Designing a nanobody against PhoU

An aspartate near the end of an acidic helix marks this site on PhoU, the phosphate-specific transport system accessory protein from a Gammaproteobacteria bacterium. The starting nanobody reaches it from both CDR1 and CDR3. Every structure and outcome here is computed, not measured.

Target: MNTVTEQQHTLRRYDKELIKLKNQVEKMGEHVSSQIDLVVDQLDDSPQTMDFEEVFENDISINGMEVKASKTVIRLLAKQAPVGKDLRFIIAVSRIVSELERIGDEVVTIAHSFEEHARPSPCIDNAIEVSVTGLMSSAKNLLDRALLAAHNEDIETAANMMEKHLHKEGTYYQDAEKLVGCIKEHHESLDESFTAALQVNSLKRICDHICNICEHSVFLVSGEDIRHQDDEQD

Starting nanobody: QVQLQESGGGLVQPGGSLRLSCAASGFLSSFRSLRWYRQAPGEEREFVAFINNRTGKINYADSVKGRFTISRDNGKNTLYLQMNSLKPEDTAVYFCVARDDFMRNSWGQGTQVTVSS

Folding the sequences together gives this model.
Amino acid sequence: MNTVTEQQHTLRRYDKELIKLKNQVEKMGEHVSSQIDLVVDQLDDSPQTMDFEEVFENDISINGMEVKASKTVIRLLAKQAPVGKDLRFIIAVSRIVSELERIGDEVVTIAHSFEEHARPSPCIDNAIEVSVTGLMSSAKNLLDRALLAAHNEDIETAANMMEKHLHKEGTYYQDAEKLVGCIKEHHESLDESFTAALQVNSLKRICDHICNICEHSVFLVSGEDIRHQDDEQD
Amino acid sequence: QVQLQESGGGLVQPGGSLRLSCAASGFLSSFRSLRWYRQAPGEEREFVAFINNRTGKINYADSVKGRFTISRDNGKNTLYLQMNSLKPEDTAVYFCVARDDFMRNSWGQGTQVTVSS
């Protein structure tokens, strides 16, 4: 009686902590995605009177969410002895939380750069208008899709995104390089060129972090498939 | 890509009024923002006004503030620009613009507004 009751309480507490961790990473993802929107709205709506106070306030919330998620991860690992898929989930979430915080840091860096320096001009070719604001909006779209793929354990979507968009030769990186090249060739001042290059470098780092989120979600599911393959060694 | 068509342009005396309309082949509410631009002969396109569909924010170029009003009719799927107290320097081709979540612009063909003294 008492032994069964203790096991039931431990399992219920364990399940609650796993659900809590899942909710924490999802909420954090929503806040990072919203932070990008806050910057894009300021750049698009009010280019001459930008105010990033809400961006910086939101970043405080994001940093707090990372701390809370990390504490939940530590409790799960220290007190619950997770194994198998649950262990892979906790490890993958811990890594995704770190990537999300780093994306938030890069967004704040970009916002600060606009407080100090002029917004770079967009570059236009035949079919595509490329700008820092456009790349930020693309990054938000890719982040949302990566997080949705991770939530659904959709390896195919995650792998497609990595190959087509997020990889070093993917469409996002190509657009970023095109913008840097255009700015260098057509900028009227050296300070403006350096500022734009630094902004685009931060945008490339955001892309790398989104790619890492995709990699972590694939590892979570592939580790499960690898255990299935190991079972077939007989 | 959405197709945009402006209408309501024409010739007007200084101090007069016109209302421009922009009809769309797709839902204007699905875009991130809706805008009016204008281009005078020999000049670059100039921002006039916008509505941010995400936040509801509206803003105007300083040269038209207080004289022009941007609005959107949800039921008619139409963007408007009410232009009052028109001046000769308002003479231009006026363009309706829909900007999507990827910051890509869909441009209308434009409508001519001429303010002649």
């Amino acid at each position: 009686m008492n032994t069964v009751t203790e096991q039931q309480h431990t399992l219920r507490r364990y399940d609650k902590e796993l659900i809590k961790l899942k909710n924490q990473v999802e909420k954090m993802g929503e806040h990072v995605s919203s932070q990008i929107d806050l910057v894009v709205d300021q750049l698009d709506d009010s280019p001459q009177t930008m105010d990033f106070e809400e961006v910086f306030e939101n970043d405080i919330s994001i940093n707090g969410m990372e701390v809370k998620a990390s504490k939940t991860v530590i409790r799960l690992l220290a007190k619950q002895a997770p194994v198998g898929k649950d262990l892979r989930f906790i490890i993958a979430v811990s890594r995704i939380v770190s990537e999300l915080e780093r994306i938030g840091d890069e967004v704040v860096t970009i916002a600060h750069s606009f407080e100090e320096h002029a917004r770079p001009s967009p570059c236009i070719d035949n079919a595509i208008e490329v700008s820092v604001t456009g790349l930020m909006s693309s990054a938000k779209n890719l982040l949302d899709r990566a997080l949705l793929a991770a939530h659904n354990e959709d390896i195919e979507t995650a792998a497609n995104m990595m190959e087509k968009h997020l990889h070093k030769e993917g469409t996002y990186y190509q657009d970023a390089e095109k913008l840097v090249g255009c700015i260098k060739e057509h900028h009227e001042s050296l300070d403006e060129s350096f500022t734009a290059a630094l902004q685009v470098n931060s945008l490339k780092r955001i892309c790398d972090h989104i790619c890492n989120i995709c990699e972590h979600s694939v590892f979570l599911v592939s580790g499960e498939d690898i255990r299935h393959q190991d079972d077939e060694q007989d | 890509q959405v197709q945009l068509q402006e209408s309501g342009g024409g010739l007007v005396q200084p101090g007069g009024s016109l209302r421009l309309s922009c009809a769309a082949s797709g839902f204007l509410s699905s875009f991130r923002s809706l805008r009016w631009y204008r281009q005078a002969p020999g000049e670059e396109r100039e921002f006039v006004a916008f509505i941010n569909n995400r936040t509801g924010k509206i803003n105007y170029a300083d040269s038209v503030k207080g004289r022009f009003t941007i609005s959107r009719d949800n039921g008619k799927n139409t963007l408007y620009l009410q232009m009052n107290s028109l001046k000769p320097e308002d003479t231009a081709v006026y363009f309706c613009v829909a900007r999507d979540d990827f910051m890509r612009n869909s441009w209308g063909q434009g409508t001519q507004v001429t303010v002649s003294s």

Numbering runs sequentially along each chain and follows no antibody scheme. That aspartate is the target's Asp44, which shares its helix with Asp37, Val40, Asp41 and Asp45. The binder's Arg35 and Arg99 form salt bridges with Asp44, while its Arg32 and Arg54 pair with Asp41. From CDR3, Met103 lies between this helix and a second one carrying Thr133, Gly134 and Ser137. Each variant is built on the best design so far, the incumbent, and compared with it.

1. Histidine in place of Arg54, in CDR2, ranks worse than the starting design. The arginine lies against target Asp37 and forms a salt bridge with Asp41. The variant has no reliable pose, but histidine is shorter and mostly neutral, so it probably cannot maintain that pairing.

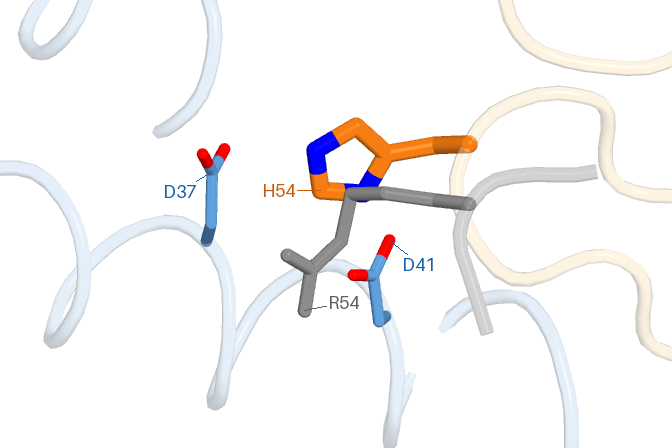
Histidine (orange) in place of binder Arg54 (gray), with target Asp37 and Asp41 (blue). Throughout, dashed lines are the polar contacts of just the one model drawn; the text goes by what most predictions agree on, which may be fewer bonds.

2. Arginine in place of Phe50, also in CDR2, ranks about level with the incumbent and is not kept. The phenyl ring rests on target Asp45. Arginine preserves that contact and adds a salt bridge there, plus hydrogen bonds to the backbone of Asp44 and Asp45; binder Asn59 also engages Asp45. The contacts do not explain why these additions bring no gain.

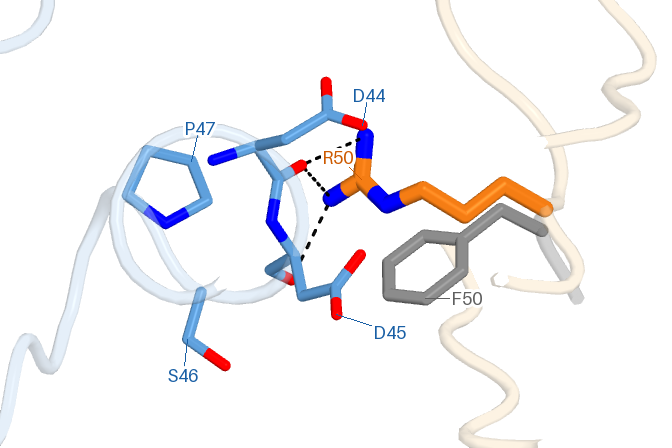
Arginine in place of Phe50, with target Asp44, Asp45, Ser46 and Pro47.

3. A variant with lysine in place of Arg54, valine in place of Thr55 and histidine in place of Arg99 underperforms in silico. Thr55 only grazes target Asp41, but the arginines, in CDR2 and CDR3, form salt bridges with Asp41 and Asp44 respectively. Poorer charge pairing is a plausible cause, though the new pose is uncertain and no replacement can be singled out.

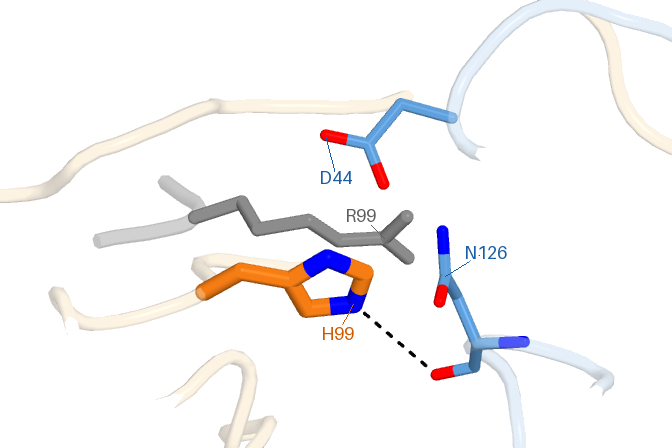
Histidine in place of Arg99, with target Asp44 and Asn126.

4. With tyrosine in place of Arg35, histidine in place of Asn52 and lysine in place of Met103, the design ranks worse. Every CDR is affected: in the incumbent, Arg35 pairs with target Asp44, Asn52 hydrogen-bonds to target Asp41 and Asp45, and Met103 nestles between the helices. The new contacts cannot be assigned, but losing a salt bridge or bringing a charge beside target Val40 could each be costly.

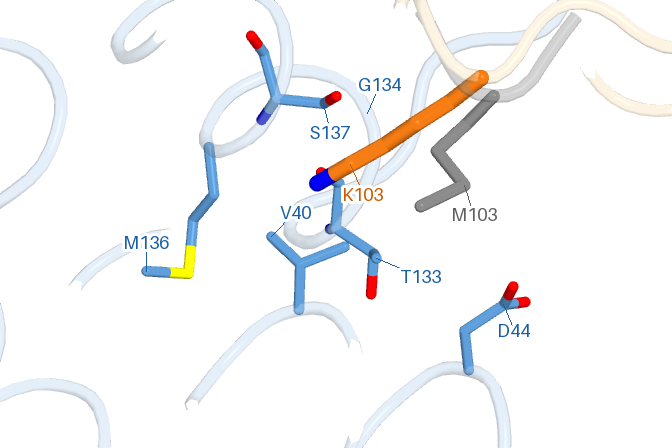
Lysine in place of Met103, overlaid on the earlier pose, with target residues including Val40, Asp44 and Thr133.

5. Isoleucine in place of Arg32, in CDR1, underperforms in silico. Arginine forms salt bridges with target Asp37 and Asp41 while leaning on Val40. Isoleucine might suit the valine but offers the carboxylates nothing, which is the likely problem, although no dependable pose emerges to check.

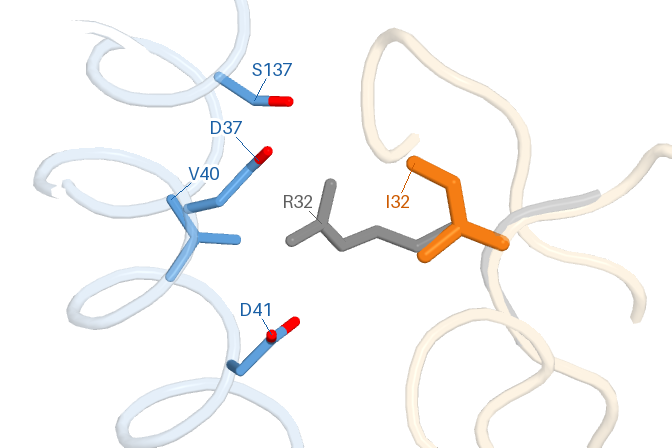
Isoleucine in place of Arg32, overlaid on the earlier pose, with target Asp37, Val40 and Asp41.

6. Lysine in place of Phe50, arginine in place of Lys57 and histidine in place of Asp101 together rank worse. In CDR2, Phe50 touches target Asp45 and Lys57 hydrogen-bonds to target Ser46; in CDR3, the backbone of Asp101 bonds to target Ser137. The variant cannot be placed with confidence, so the cause stays open, but a more positive binder does not automatically suit this acidic surface.

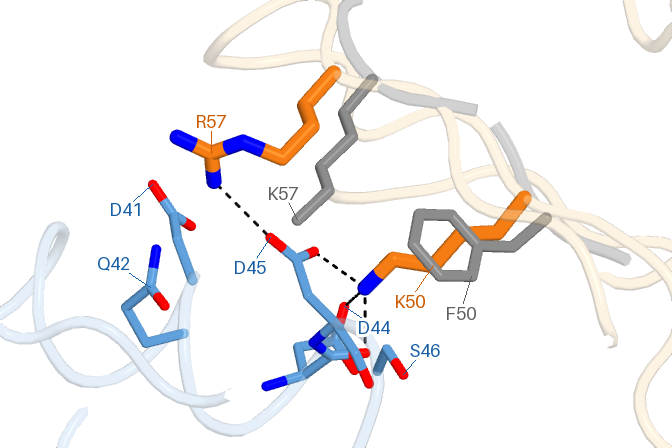
Lysine in place of Phe50 and arginine in place of Lys57, with target Asp44, Asp45 and Ser46.

7. Asparagine in place of Phe50 ranks better and becomes the incumbent. Where the ring lay against target Asp45, asparagine only brushes Asp44 and Asp45. The gains appear nearby, as binder Ser33 hydrogen-bonds to Asp44 and binder Asn59 settles against Asp45. A smaller, polar side chain may let these neighbours approach the carboxylates more easily.

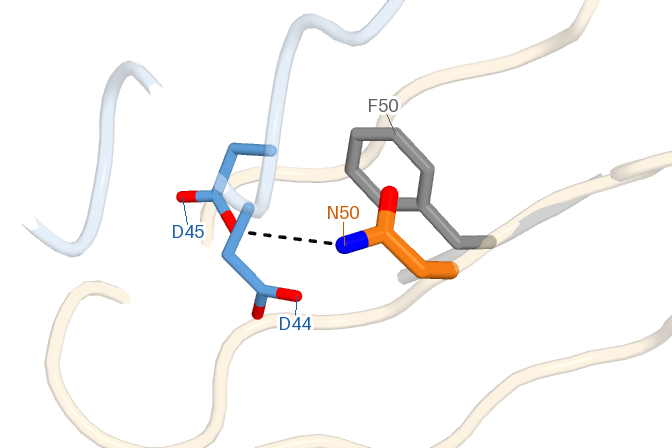
Asparagine in place of Phe50, with target Asp44 and Asp45.

8. Serine in place of Asn50, arginine in place of Asn59 and valine in place of Asp101 give a variant that ranks far worse. Binder Asn50 and Asp101 make only glancing contact in the incumbent, whereas Asn59, in CDR2, lies against target Asp45 and hydrogen-bonds to its backbone. A long arginine could upset that fit, but with simultaneous replacements and no trustworthy pose, this is conjecture.

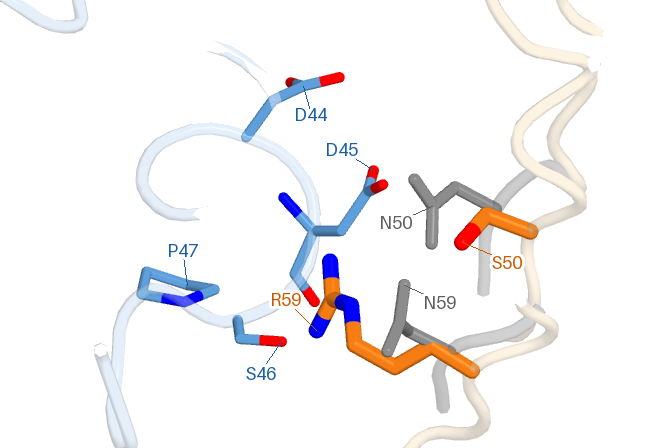
Arginine in place of Asn59 and serine in place of Asn50, with target Asp44 through Pro47.

9. Lysine in place of Arg99, leucine in place of Phe102 and arginine in place of Asn105, all in CDR3, outperform the incumbent by a wide margin in silico. They are carried forward with Asn50. Lysine keeps the salt bridge to target Asp44 and also packs against it. Leucine retains the ring's contact with target Asn141 but gives up Ser138. Where Asn105 had no stable partner, arginine reaches target Asn126 and hydrogen-bonds to the backbone of Asp125. That wider footprint is an appealing explanation, but the credit belongs to the set.

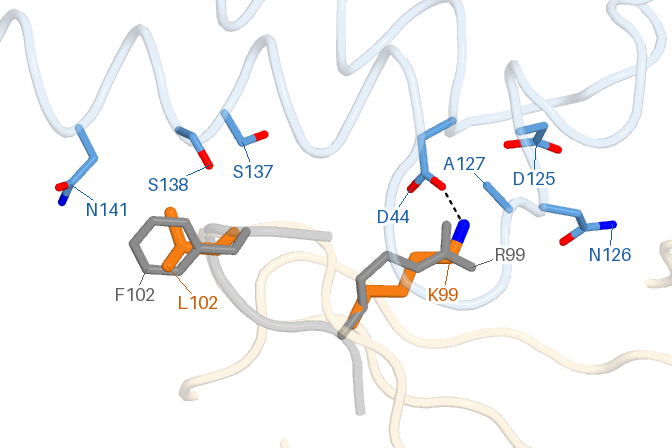
Leucine in place of Phe102 and lysine in place of Arg99, with target residues including Asp44, Ser138 and Asn141.

10. The design ranks far worse with lysine in place of Arg32, tyrosine in place of Lys57 and asparagine in place of Leu102. Arg32 now hydrogen-bonds to the backbone of target Asp37 as well as making its salt bridges. Lys57 scarcely meets the target, and Leu102 rests on target Asn141. Lysine may fail to reproduce arginine's broad, forked hydrogen bonding, but the pose is unresolved and the other replacements may contribute.

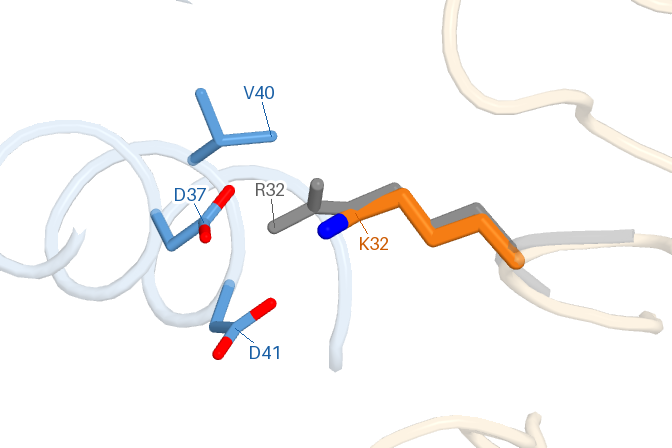
Lysine in place of Arg32, overlaid on the earlier pose, with target Asp37, Val40 and Asp41.

11. Proline in place of Asn59, glycine in place of Leu102 and lysine in place of Arg105 underperform heavily in silico. Proline keeps contact with target Asp45 but loses Ser46, glycine abandons target Asn141, and binder Met103 slips off target Gly134. Yet Lys105 gains a salt bridge to target Asp125, binder Arg54 gains one to Asp37, and binder Asn50 hydrogen-bonds to Asp44. Lost packing or altered loop flexibility may outweigh these polar gains.

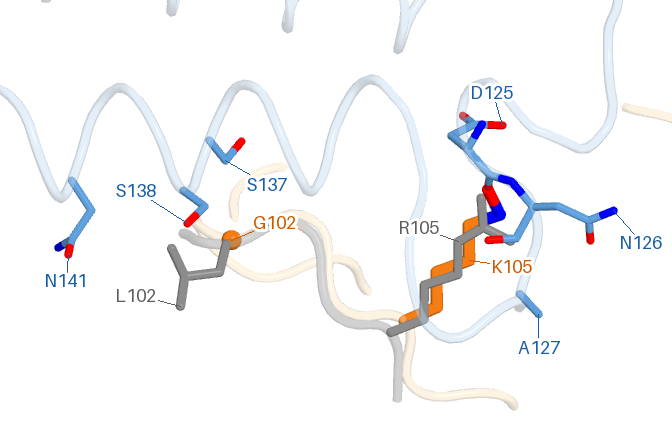
Lysine in place of Arg105 and glycine in place of Leu102, with target residues including Asp125, Asn126 and Asn141.

12. Glycine in place of Arg54 ranks far worse. It removes the side chain that covers target Asp37 and pairs with Asp41, and no convincing pose results. Taken with the histidine variant, this suggests that the position needs both reach and positive charge.

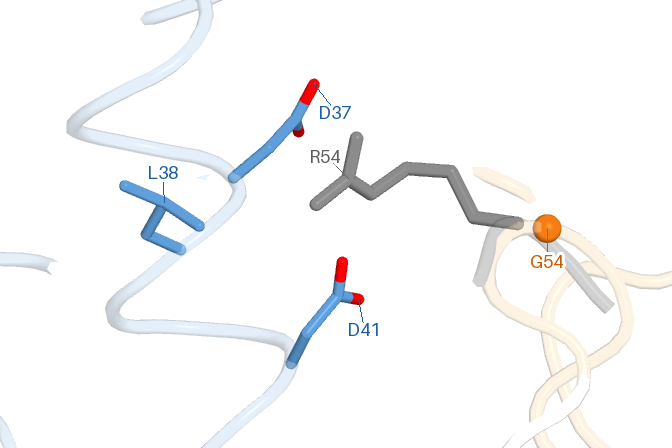
Glycine in place of Arg54, with target Asp37, Leu38 and Asp41.

13. Glutamine in place of Asn59 underperforms in silico. Either amide sits against target Asp45 and Ser46, so the local contacts do not explain the difference. Over in CDR3, Arg105 loses its hydrogen bond to the backbone of target Asp125, perhaps because the longer side chain at position 59 shifts the binder.

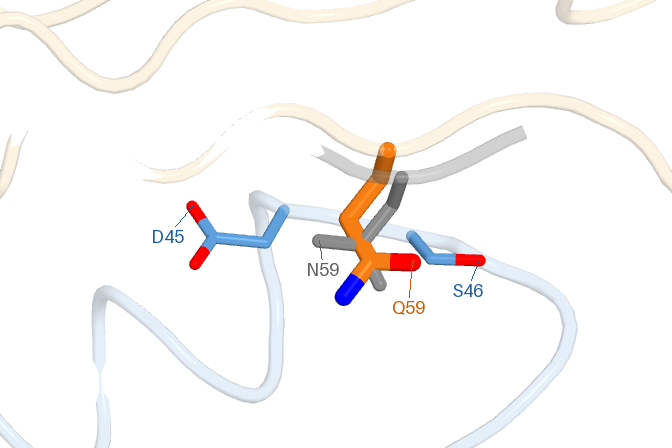
Glutamine in place of Asn59, with target Asp45 and Ser46.

14. A variant carrying phenylalanine in place of Asn50, tyrosine in place of Leu102 and valine in place of Met103 ranks far worse. It reverses the earlier favorable replacement beside target Asp45, enlarges the side chain on target Asn141, and shortens the one spanning the helices. Valine may not reach from target Val40 to Thr133, but without a reliable pose the loss cannot be apportioned.

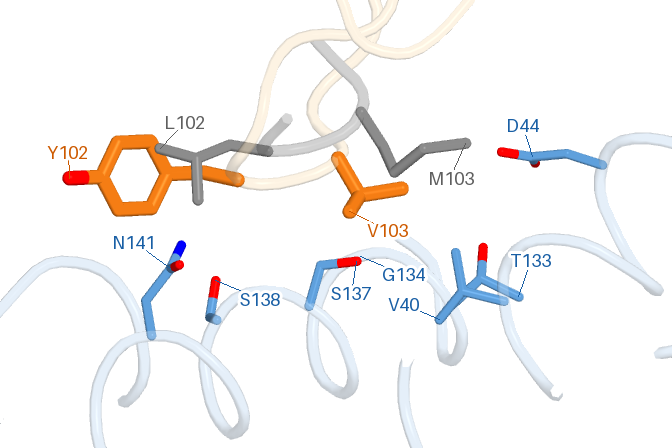
Valine in place of Met103 and tyrosine in place of Leu102, with target residues including Val40, Thr133 and Asn141.

15. Glutamate in place of Met103 ranks far worse. Like methionine, it contacts target Val40, Thr133 and Gly134, and it adds a hydrogen bond to Thr133. However, its carboxylate sits close to that of target Asp44, so repulsion is a likely cause. Binder Ser33 loses its bond to Asp44, and binder Arg105 leaves target Asp125 and Asn126 for a salt bridge with Glu129.

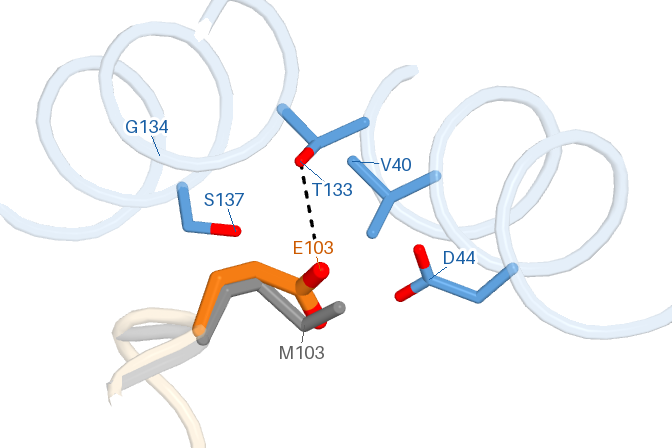
Glutamate in place of Met103, with target Val40, Asp44, Thr133 and Gly134.

The best design is variant 9, carrying Asn50, Lys99, Leu102 and Arg105. It ranks far better than the start, and its interface is predicted with moderate confidence.

Final nanobody: QVQLQESGGGLVQPGGSLRLSCAASGFLSSFRSLRWYRQAPGEEREFVANINNRTGKINYADSVKGRFTISRDNGKNTLYLQMNSLKPEDTAVYFCVAKDDLMRRSWGQGTQVTVSS

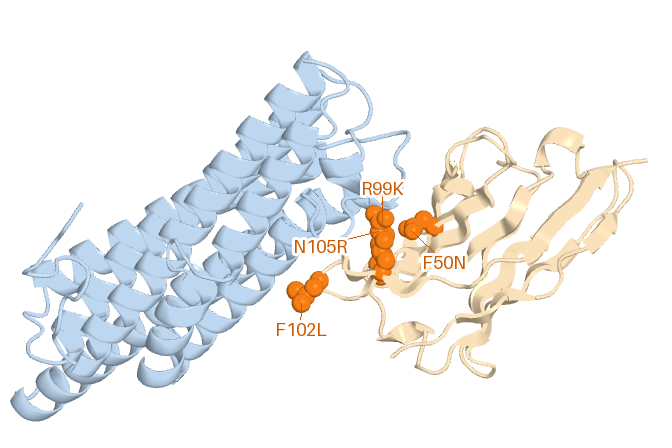
The final complex, with the target pale blue, the binder pale orange and side chains that differ from the start as orange spheres.

Against this target, the predictions favor long, positive side chains along the acidic helix: binder Arg32 and Arg54 at target Asp37 and Asp41, and binder Arg35 and Lys99 at Asp44. Single replacements support the first pair most directly. Around them, compact polar binder residues appear to fit best, with Ser33 and Asn52 supplying hydrogen bonds and asparagine preferred at positions 50 and 59. In CDR3, the models favor an uncharged, flexible Met103 between the helices, Leu102 against target Asn141 and Arg105 reaching target Asp125 and Asn126, though the last two show their benefit only together with Lys99. The predictions argue against shortening and neutralizing Arg32 or Arg54, placing an acid beside target Asp44, and giving up packing in exchange for extra salt bridges.